# Mutating a minibinder against a SnoaL-like protein

The target is a SnoaL-like domain-containing protein from Cercospora.

Target sequence: MSDQESSERLANMKKTLQALVHAYNEWNYEATKATQAEDFTFETRPLSMGREPLNGEQFKDLFINFLAPSFKDFKIEAESIIHDPESLQSVLHGFFNILTPKDHPVRLEVVMLFKFNETGEKFVKVQEFFDSKVYLESTKAMQAAAKGEE

Starting minibinder: GMEEIIAELKKLAKEVEALLKKADALVKNGDKENARKVLEQISKKSNRQFDLHFELAEAVQGNPAGMKKREELIMEFMKLLRVWNRLRRQAQ

Co-folded model of the target and the binder:
């Protein structure tokens, strides 16, 4: 792969990842969908969480029917980002800063792994590795608050 | 039931939309203190919308038309929350 071709992929990968971060920070499904290739898949990690890979329509269902009615605000705080244009992959390490409906803050450490299409303009795969202790404790707390009627 | 929850969600959405327009005007005029007060009113109404969407999820189980209606209402709710969060950050 030429230096020019690699440089163009890198520029595209950075732009695409910035668009996704912006879309998540706007909590905007349509903007999120715009970054996805036709063959897009989404994976929740670690594997011990028992979640099956989702295609784009299944991801829409997750986002709209489960995540949207659970999160009042959502913000990605990036600690570090690594891009590898040779393999069409990027890694973001950081935090999801979430506000729940009862104004309860959740700070969830995450590693997001990205695989791009050939041009770097769309995601083919996104994997989100969560701090499962925080995730499970936060889910349990949100469920208890809903049942406890405050 | 389901029809009452949908009606209340639609009413709240209209109320939140009107308050968002008021907050937007206050932010554009630089009146951050009054914008923050309006944004807090929206926050309380939105908390009720979250409660109703959880109730609606149970009410529409086994009803494909109801599930589709809930999805539409959630998508509209997400649009309002997106504006609320943008204005909240601008009013900080």
């Amino acid at each position: 792969m030429s230096d020019q071709e690699s440089s163009e992929r890198l520029a595209n990968m950075k732009k695409t990842l910035q668009a996704l971060v912006h879309a998540y920070n706007e909590w905007n499904y349509e903007a999120t969908k715009a970054t996805q290739a036709e063959d897009f898949t989404f994976e929740t990690r670690p594997l011990s969480m028992g979640r099956e890979p989702l295609n784009g329509e299944q991801f829409k269902d997750l986002f709209i029917n489960f995540l949207a009615p659970s999160f009042k605000d959502f913000k990605i705080e990036a600690e570090s980002i690594i891009h590898d244009p040779e393999s069409l992959q990027s890694v973001l390490h950081g935090f999801f800063n979430i506000l729940t409906p009862k104004d309860h803050p959740v700070r969830l450490e995450v590693v997001m792994l990205f695989k791009f299409n050939e041009t770097g303009e769309k995601f083919v795969k996104v994997q989100e590795f969560f701090d499962s202790k925080v995730y499970l404790e936060s889910t349990k707390a949100m469920q208890a608050a809903a049942k406890g009627e405050e | 039931g389901m029809e009452e929850i949908i009606a209340e969600l639609k009413k709240l959405a209209k109320e939140v939309e009107a308050l968002l327009k008021k907050a937007d005007a206050l932010v554009k005029n630089g009146d951050k203190e009054n914008a923050r007060k309006v944004l807090e009113q929206i926050s309380k109404k939105s908390n009720r919308q979250f409660d109703l969407h959880f109730e609606l999820a149970e009410a529409v189980q086994g009803n494909p038309a109801g599930m589709k209606k809930r999805e539409e209402l959630i998508m509209e709710f997400m649009k309002l929350l997106r504006v609320w969060n943008r204005l909240r950050r601008q009013a900080q």

Every structure and every verdict on binding here came from a prediction, and none from a measurement.

Trial 1. His53Tyr, in the binder's second helix, was predicted to destabilize the complex severely. The histidine had only grazed the target's Pro69, yet with tyrosine the binder could no longer be placed reliably. Tyrosine is larger and ends in a hydroxyl, but so light an original contact did not explain the size of the loss.

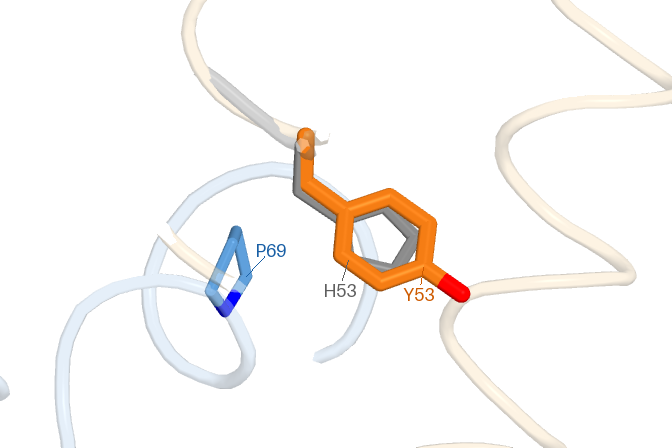
His53Tyr is laid onto the earlier design's pose near target Pro69, with the old side chain in gray, the new one in orange and the target's residues in blue. The close-ups each come from a single predicted structure, whose polar contacts are dashed; a bond that most other predictions lack is treated as absent in the text.

Trial 2. Ser43Tyr in the second helix, together with Arg89His in the third, scored far below the incumbent, still the starting design. Ser43 had hydrogen-bonded to the target's Lys72, while Arg89 had formed a salt bridge with the target's Asp73. The variant had no dependable bound structure. A bulky ring in place of serine could have been responsible, as could a shorter, mostly neutral replacement for arginine.

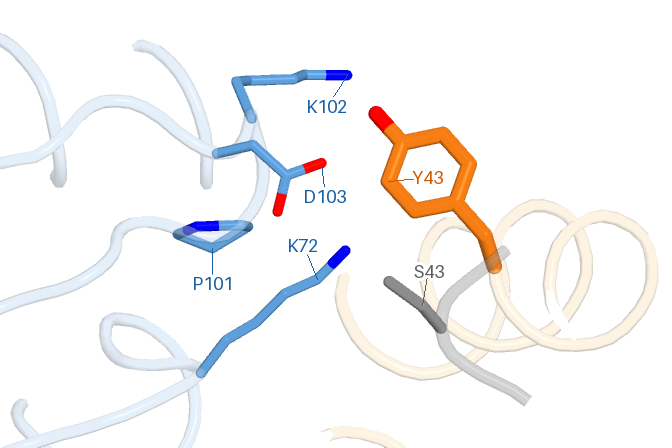
Ser43Tyr is shown with target Lys72, Pro101, Lys102 and Asp103.

Trial 3. With His53Asn and Leu81Ala, the design was predicted to bind much worse. His53 had brushed the target's Pro69, and Leu81, in the third helix, had lain at the edge of the target's Phe71 and Lys72. After both shrank, the binding arrangement became uncertain. Their bulk may have supported the binder's own helices, though neither mutation could be blamed individually.

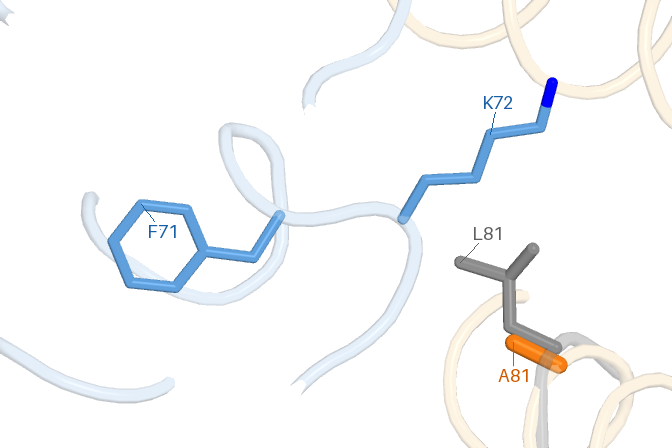
Leu81Ala is laid onto the earlier design's pose beside target Phe71 and Lys72.

Trial 4. Ser43Asp was computed to be strongly favorable. Serine's hydrogen bond to the target's Lys72 became a salt bridge, as a short, negatively charged side chain met the lysine's positive tip. The aspartate also sat near the target's Asp103, a like charge, but the attraction apparently outweighed that repulsion. The design with Asp43 became the incumbent.

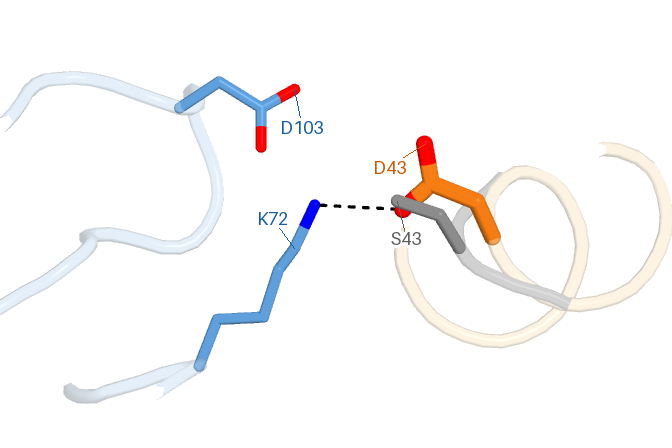
Ser43Asp is shown with target Lys72 and Asp103.

Trial 5. The pair Asn47Thr and Leu81Phe was predicted to be very harmful. Asn47, one helical turn from Asp43, had also hydrogen-bonded to the target's Lys72, and Leu81 had made only glancing contact with Phe71 and Lys72. The model gave no trustworthy placement for the variant. Threonine may have lacked the reach of the amide, or phenylalanine may have fitted poorly where leucine had been.

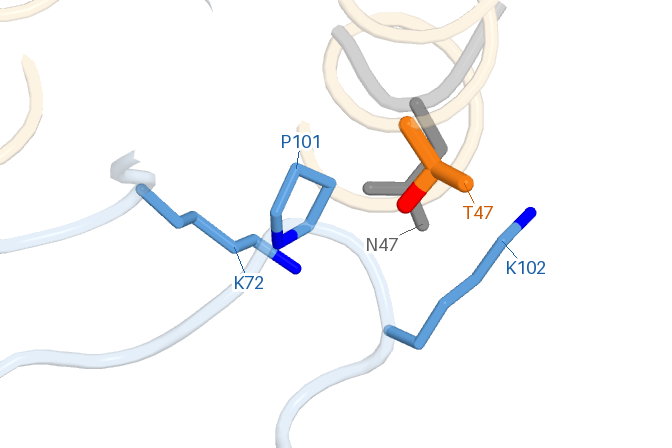
Asn47Thr is shown with target Lys72, Pro101 and Lys102.

Trial 6. Gln49Met, in the second helix, was predicted to be harmless, scoring about level with the incumbent. Neither side chain kept up a contact with the target. Elsewhere, the binder's Asn85 gained a hydrogen bond to the target's Asp73, while the binder's Arg88 lost its salt bridge to the same residue. With no net gain, the mutation was not kept.

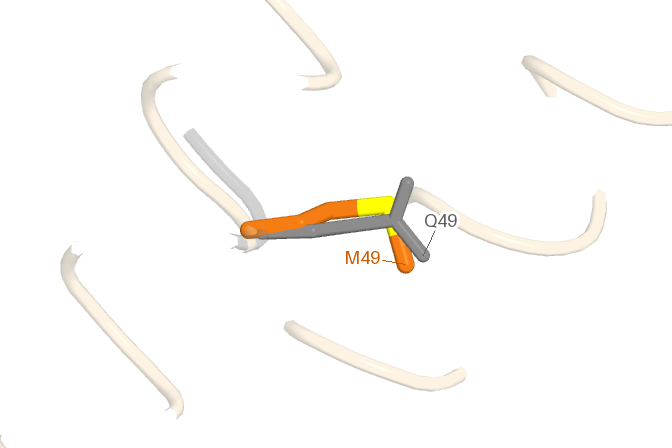
Gln49Met is shown with no target residue close enough to be drawn.

Trial 7. Met78Gln, in the third helix, was predicted to bind far worse. Methionine had nestled against a nonpolar patch formed by the target's Trp27, Phe63 and Ala68. In the variant the binder docked differently, and the glutamine hydrogen-bonded to the target's Glu77. The two side chains are similar in length, so the likely problem was burying a polar amide on an oily surface.

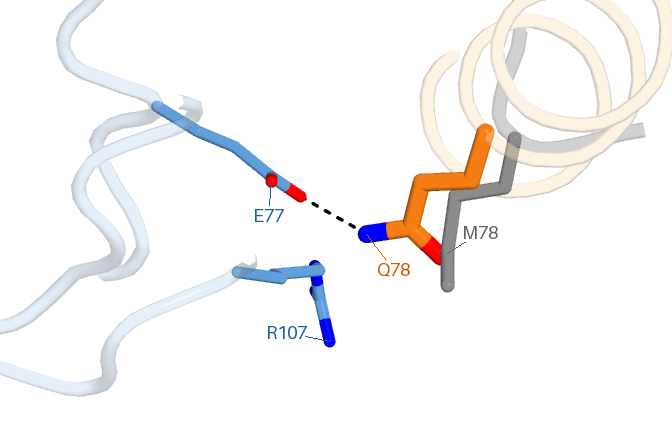
Met78Gln is shown with target Glu77 and Arg107, with the old binder laid onto the new pose.

Trial 8. Asn47Ser combined with Glu71Asp was computed to be highly unfavorable. Serine lost asparagine's hydrogen bond to the target's Lys72. In the third helix, Glu71 had rested against the target's Ile64, whereas aspartate only skimmed Ile64 and Asn65. The binder's Arg70 rearranged its contact with Asn65, and its Met75 picked up the target's Tyr29. Those shifts apparently could not make up for shortening both side chains, although each mutation's share remained unknown.

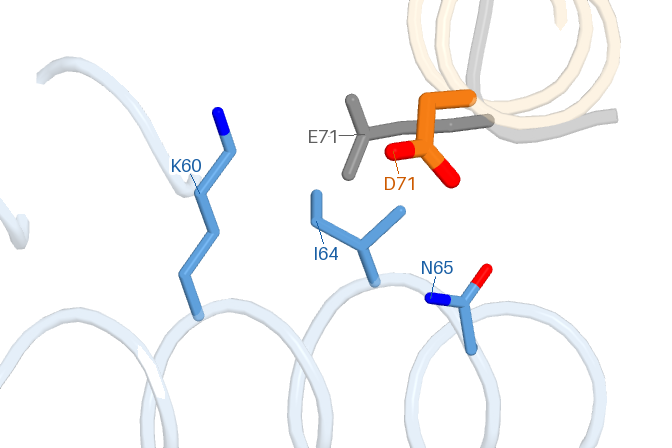
Glu71Asp is shown with target Lys60, Ile64 and Asn65.

Trial 9. Ile74Thr and Arg89Leu, both in the third helix, together scored far below the incumbent. Ile74 had made nonpolar contact with the target's Ile64 and Pro69. Arg89 had paired with the target's Asp73 and lain along Lys75, despite sharing its charge. No convincing complex emerged for the variant. One mutation put a hydroxyl into a greasy contact and the other removed a charge partner, so either could have done the damage.

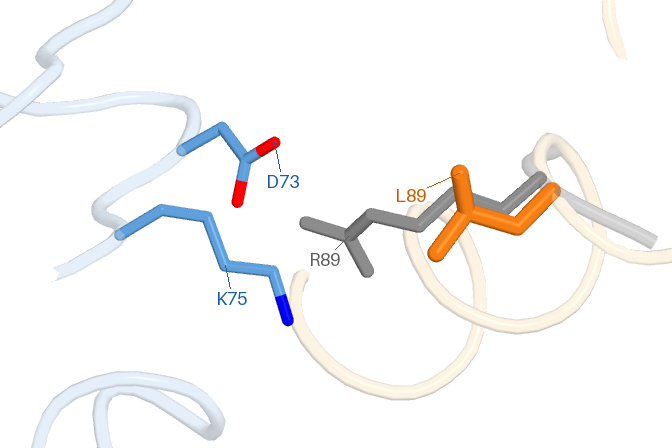
Arg89Leu is laid onto the earlier design's pose near target Asp73 and Lys75.

Trial 10. Glu71Phe was predicted to destabilize the complex by a wide margin. The ring kept glutamate's contact with the target's Ile64 and reached Lys60 as well, while the binder's Arg70 gained a hydrogen bond to the target's Asn65. However, the binder's Ile74 lost touch with the target's Pro69. The rigid ring may have disturbed the seating of the helix, at a greater cost than its added surface repaid.

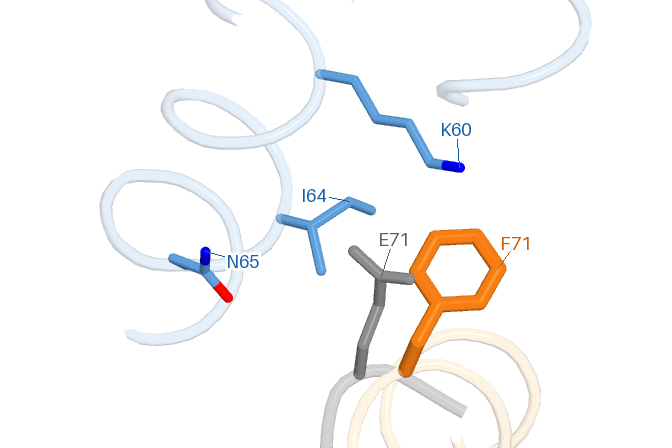
Glu71Phe is shown with target Lys60, Ile64 and Asn65.

Trial 11. Arg89Met was predicted to bind worse. Methionine made no lasting contact with the target, giving up both the salt bridge to Asp73 and the contact along Lys75. Relief from the like charge of Lys75 was apparently not enough compensation. This isolated mutation suggested that a positive charge near Asp73 was useful, and that replacing Arg89 may have contributed to the losses in trials 2 and 9.

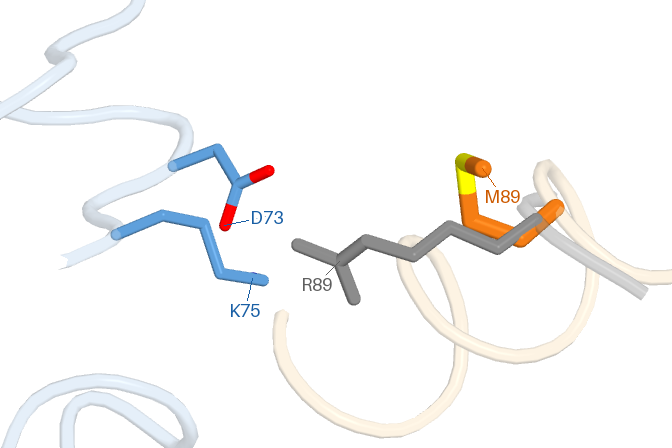
Arg89Met is shown with target Asp73 and Lys75.

Trial 12. For Arg88Phe, in the third helix, the computed effect was sharply unfavorable. Arginine had formed a salt bridge with the target's Asp73, and with phenylalanine the binder's position was unresolved. That bridge had vanished in trial 6 without a net cost, so its loss was probably only part of the story. A large nonpolar ring may also have been ill suited to this charged spot.

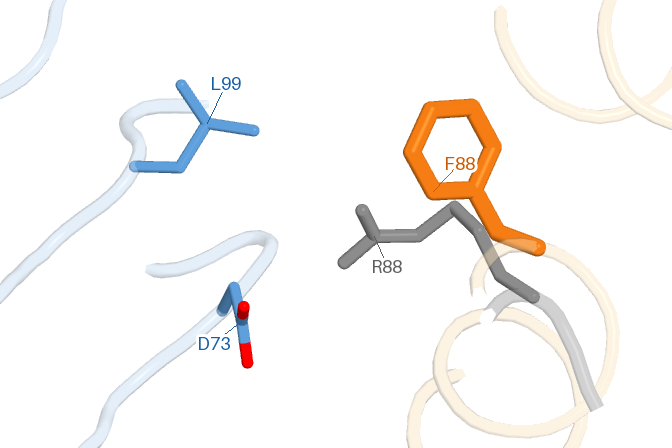
Arg88Phe is shown with target Asp73 and Leu99.

Trial 13. Phe54Ile, in the second helix, was predicted to stabilize the complex. Both side chains leaned on the target's Ala146, near the end of its chain, so the contacts did not reveal the source of the gain. The smaller, still nonpolar isoleucine may simply have fitted more comfortably. Ile54 joined Asp43 in the new incumbent.

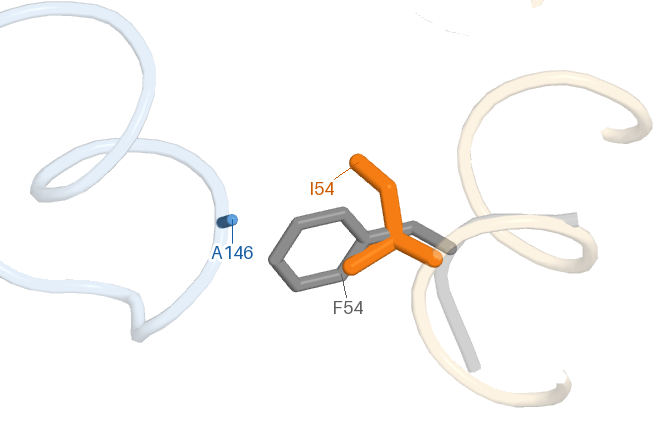
Phe54Ile is shown with target Ala146.

Trial 14. His53Phe with Asn85Lys scored above the incumbent. Phenylalanine, like histidine, only grazed the target's Pro69. In the third helix, Asn85 had hydrogen-bonded to the backbone of the target's Lys72 and rested on Asp73. Lysine instead reached the backbone of Asn25 and added a salt bridge to Asp73, at the price of sitting near the target's Lys75. The binder's Arg89 lost its own bridge to Asp73, and its Glu71 gained a hydrogen bond to the target's Asn65. Lysine offered the more visible explanation, but the credit could not be divided, and the contacts did not show why phenylalanine was accepted where tyrosine had not been. Both mutations were carried forward.

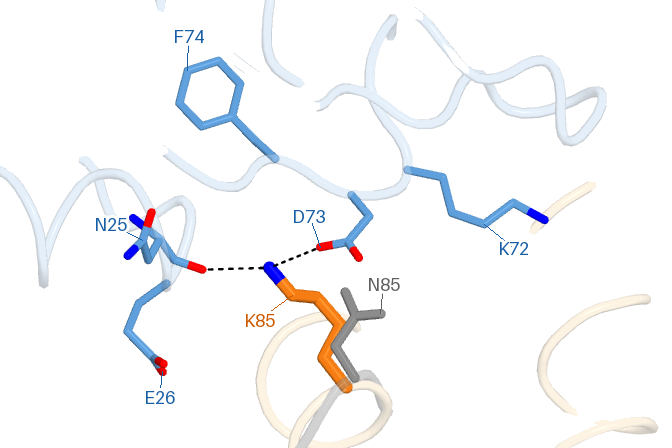
Asn85Lys is shown with target Asn25, Glu26, Lys72, Asp73 and Phe74.

Trial 15. Glu58Gln in the second helix, paired with Glu71Gly, was predicted to be harmful. Position 58 had no regular partner on the target before or after. Glycine gave up Glu71's hydrogen bond to the target's Asn65 and most of its contact with Ile64, and the binder's Met78 also slipped off Ile64. This pointed toward glycine, which also tends to loosen helices, although the pair was not separated.

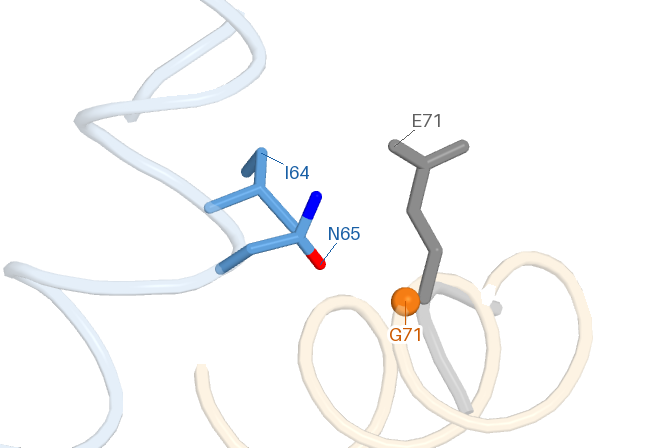
Glu71Gly is shown with target Ile64 and Asn65.

Trial 16. Glu71Ile was predicted to bind much worse. Isoleucine lay against the target's Ile64 and Asn65, but could not supply glutamate's hydrogen bond to the latter. That bond was probably not the whole reason, since glycine had lacked it too and the loss then was smaller. Taken with aspartate and phenylalanine, the results suggested that the site suited a long, flexible side chain with a polar tip.

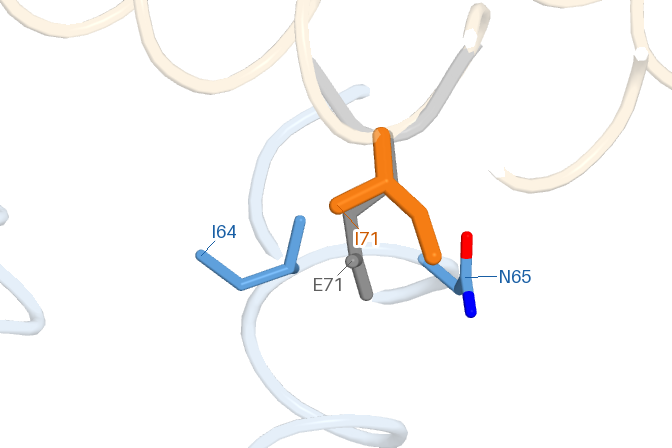
Glu71Ile is shown with target Ile64 and Asn65.

Trial 17. Ile74Val scored far below the incumbent. Valine still touched the target's Ile64 but no longer reached Pro69, and the binder's Glu71 lost its hydrogen bond to the target's Asn65. Removing a single carbon thus seemed enough to loosen this part of the interface. Threonine, tried here in trial 9, is similarly short.

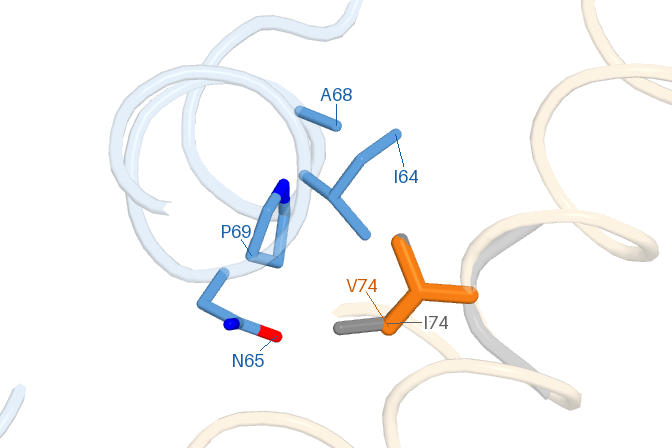
Ile74Val is shown with target Ile64, Asn65, Ala68 and Pro69.

The best design overall was the one from trial 14, carrying Ser43Asp, His53Phe, Phe54Ile and Asn85Lys. It was predicted to bind far better than the starting design, with a confidently modelled interface.

Final minibinder: GMEEIIAELKKLAKEVEALLKKADALVKNGDKENARKVLEQIDKKSNRQFDLFIELAEAVQGNPAGMKKREELIMEFMKLLRVWKRLRRQAQ

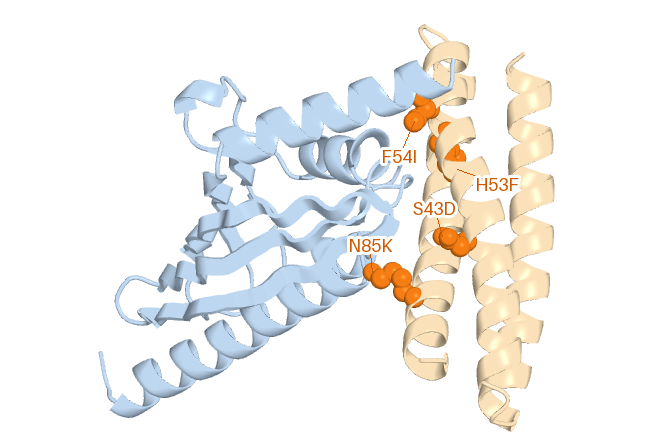
The whole final complex is shown with the target in pale blue, the binder in pale orange and the side chains that differ from the start as orange spheres.

Against this target, the predictions favored complementary charges around Lys72 and Asp73. The target's Lys72 was best served by a short acid at binder position 43, the largest predicted gain, backed by a hydrogen bond from Asn47. The target's Asp73 suited long, basic side chains: Lys85 formed the final salt bridge, and nonpolar replacements for Arg88 and Arg89 had fared worse before it arrived. The binder's Asp51 also paired with the target's Lys102, though it was never varied.

The predictions also favored a close nonpolar fit on the target's Trp27, Phe63, Ile64, Ala68 and Pro69. That meant methionine at binder position 78 and the full reach of isoleucine at 74, with the untested Phe50 and Met75 adding cover. Beside them, glutamate at 71 outscored every variant that replaced it. Isoleucine was preferred to phenylalanine at 54, while position 49 seemed indifferent.

The changes to avoid, on these predictions, were a polar group at 78, a shorter side chain at 74, a bulky nonpolar one at 71 or 88, and tyrosine at 53. Even lightly engaged positions such as 53 and 81 called for care, since several variants that altered them could not be placed on the target with any certainty.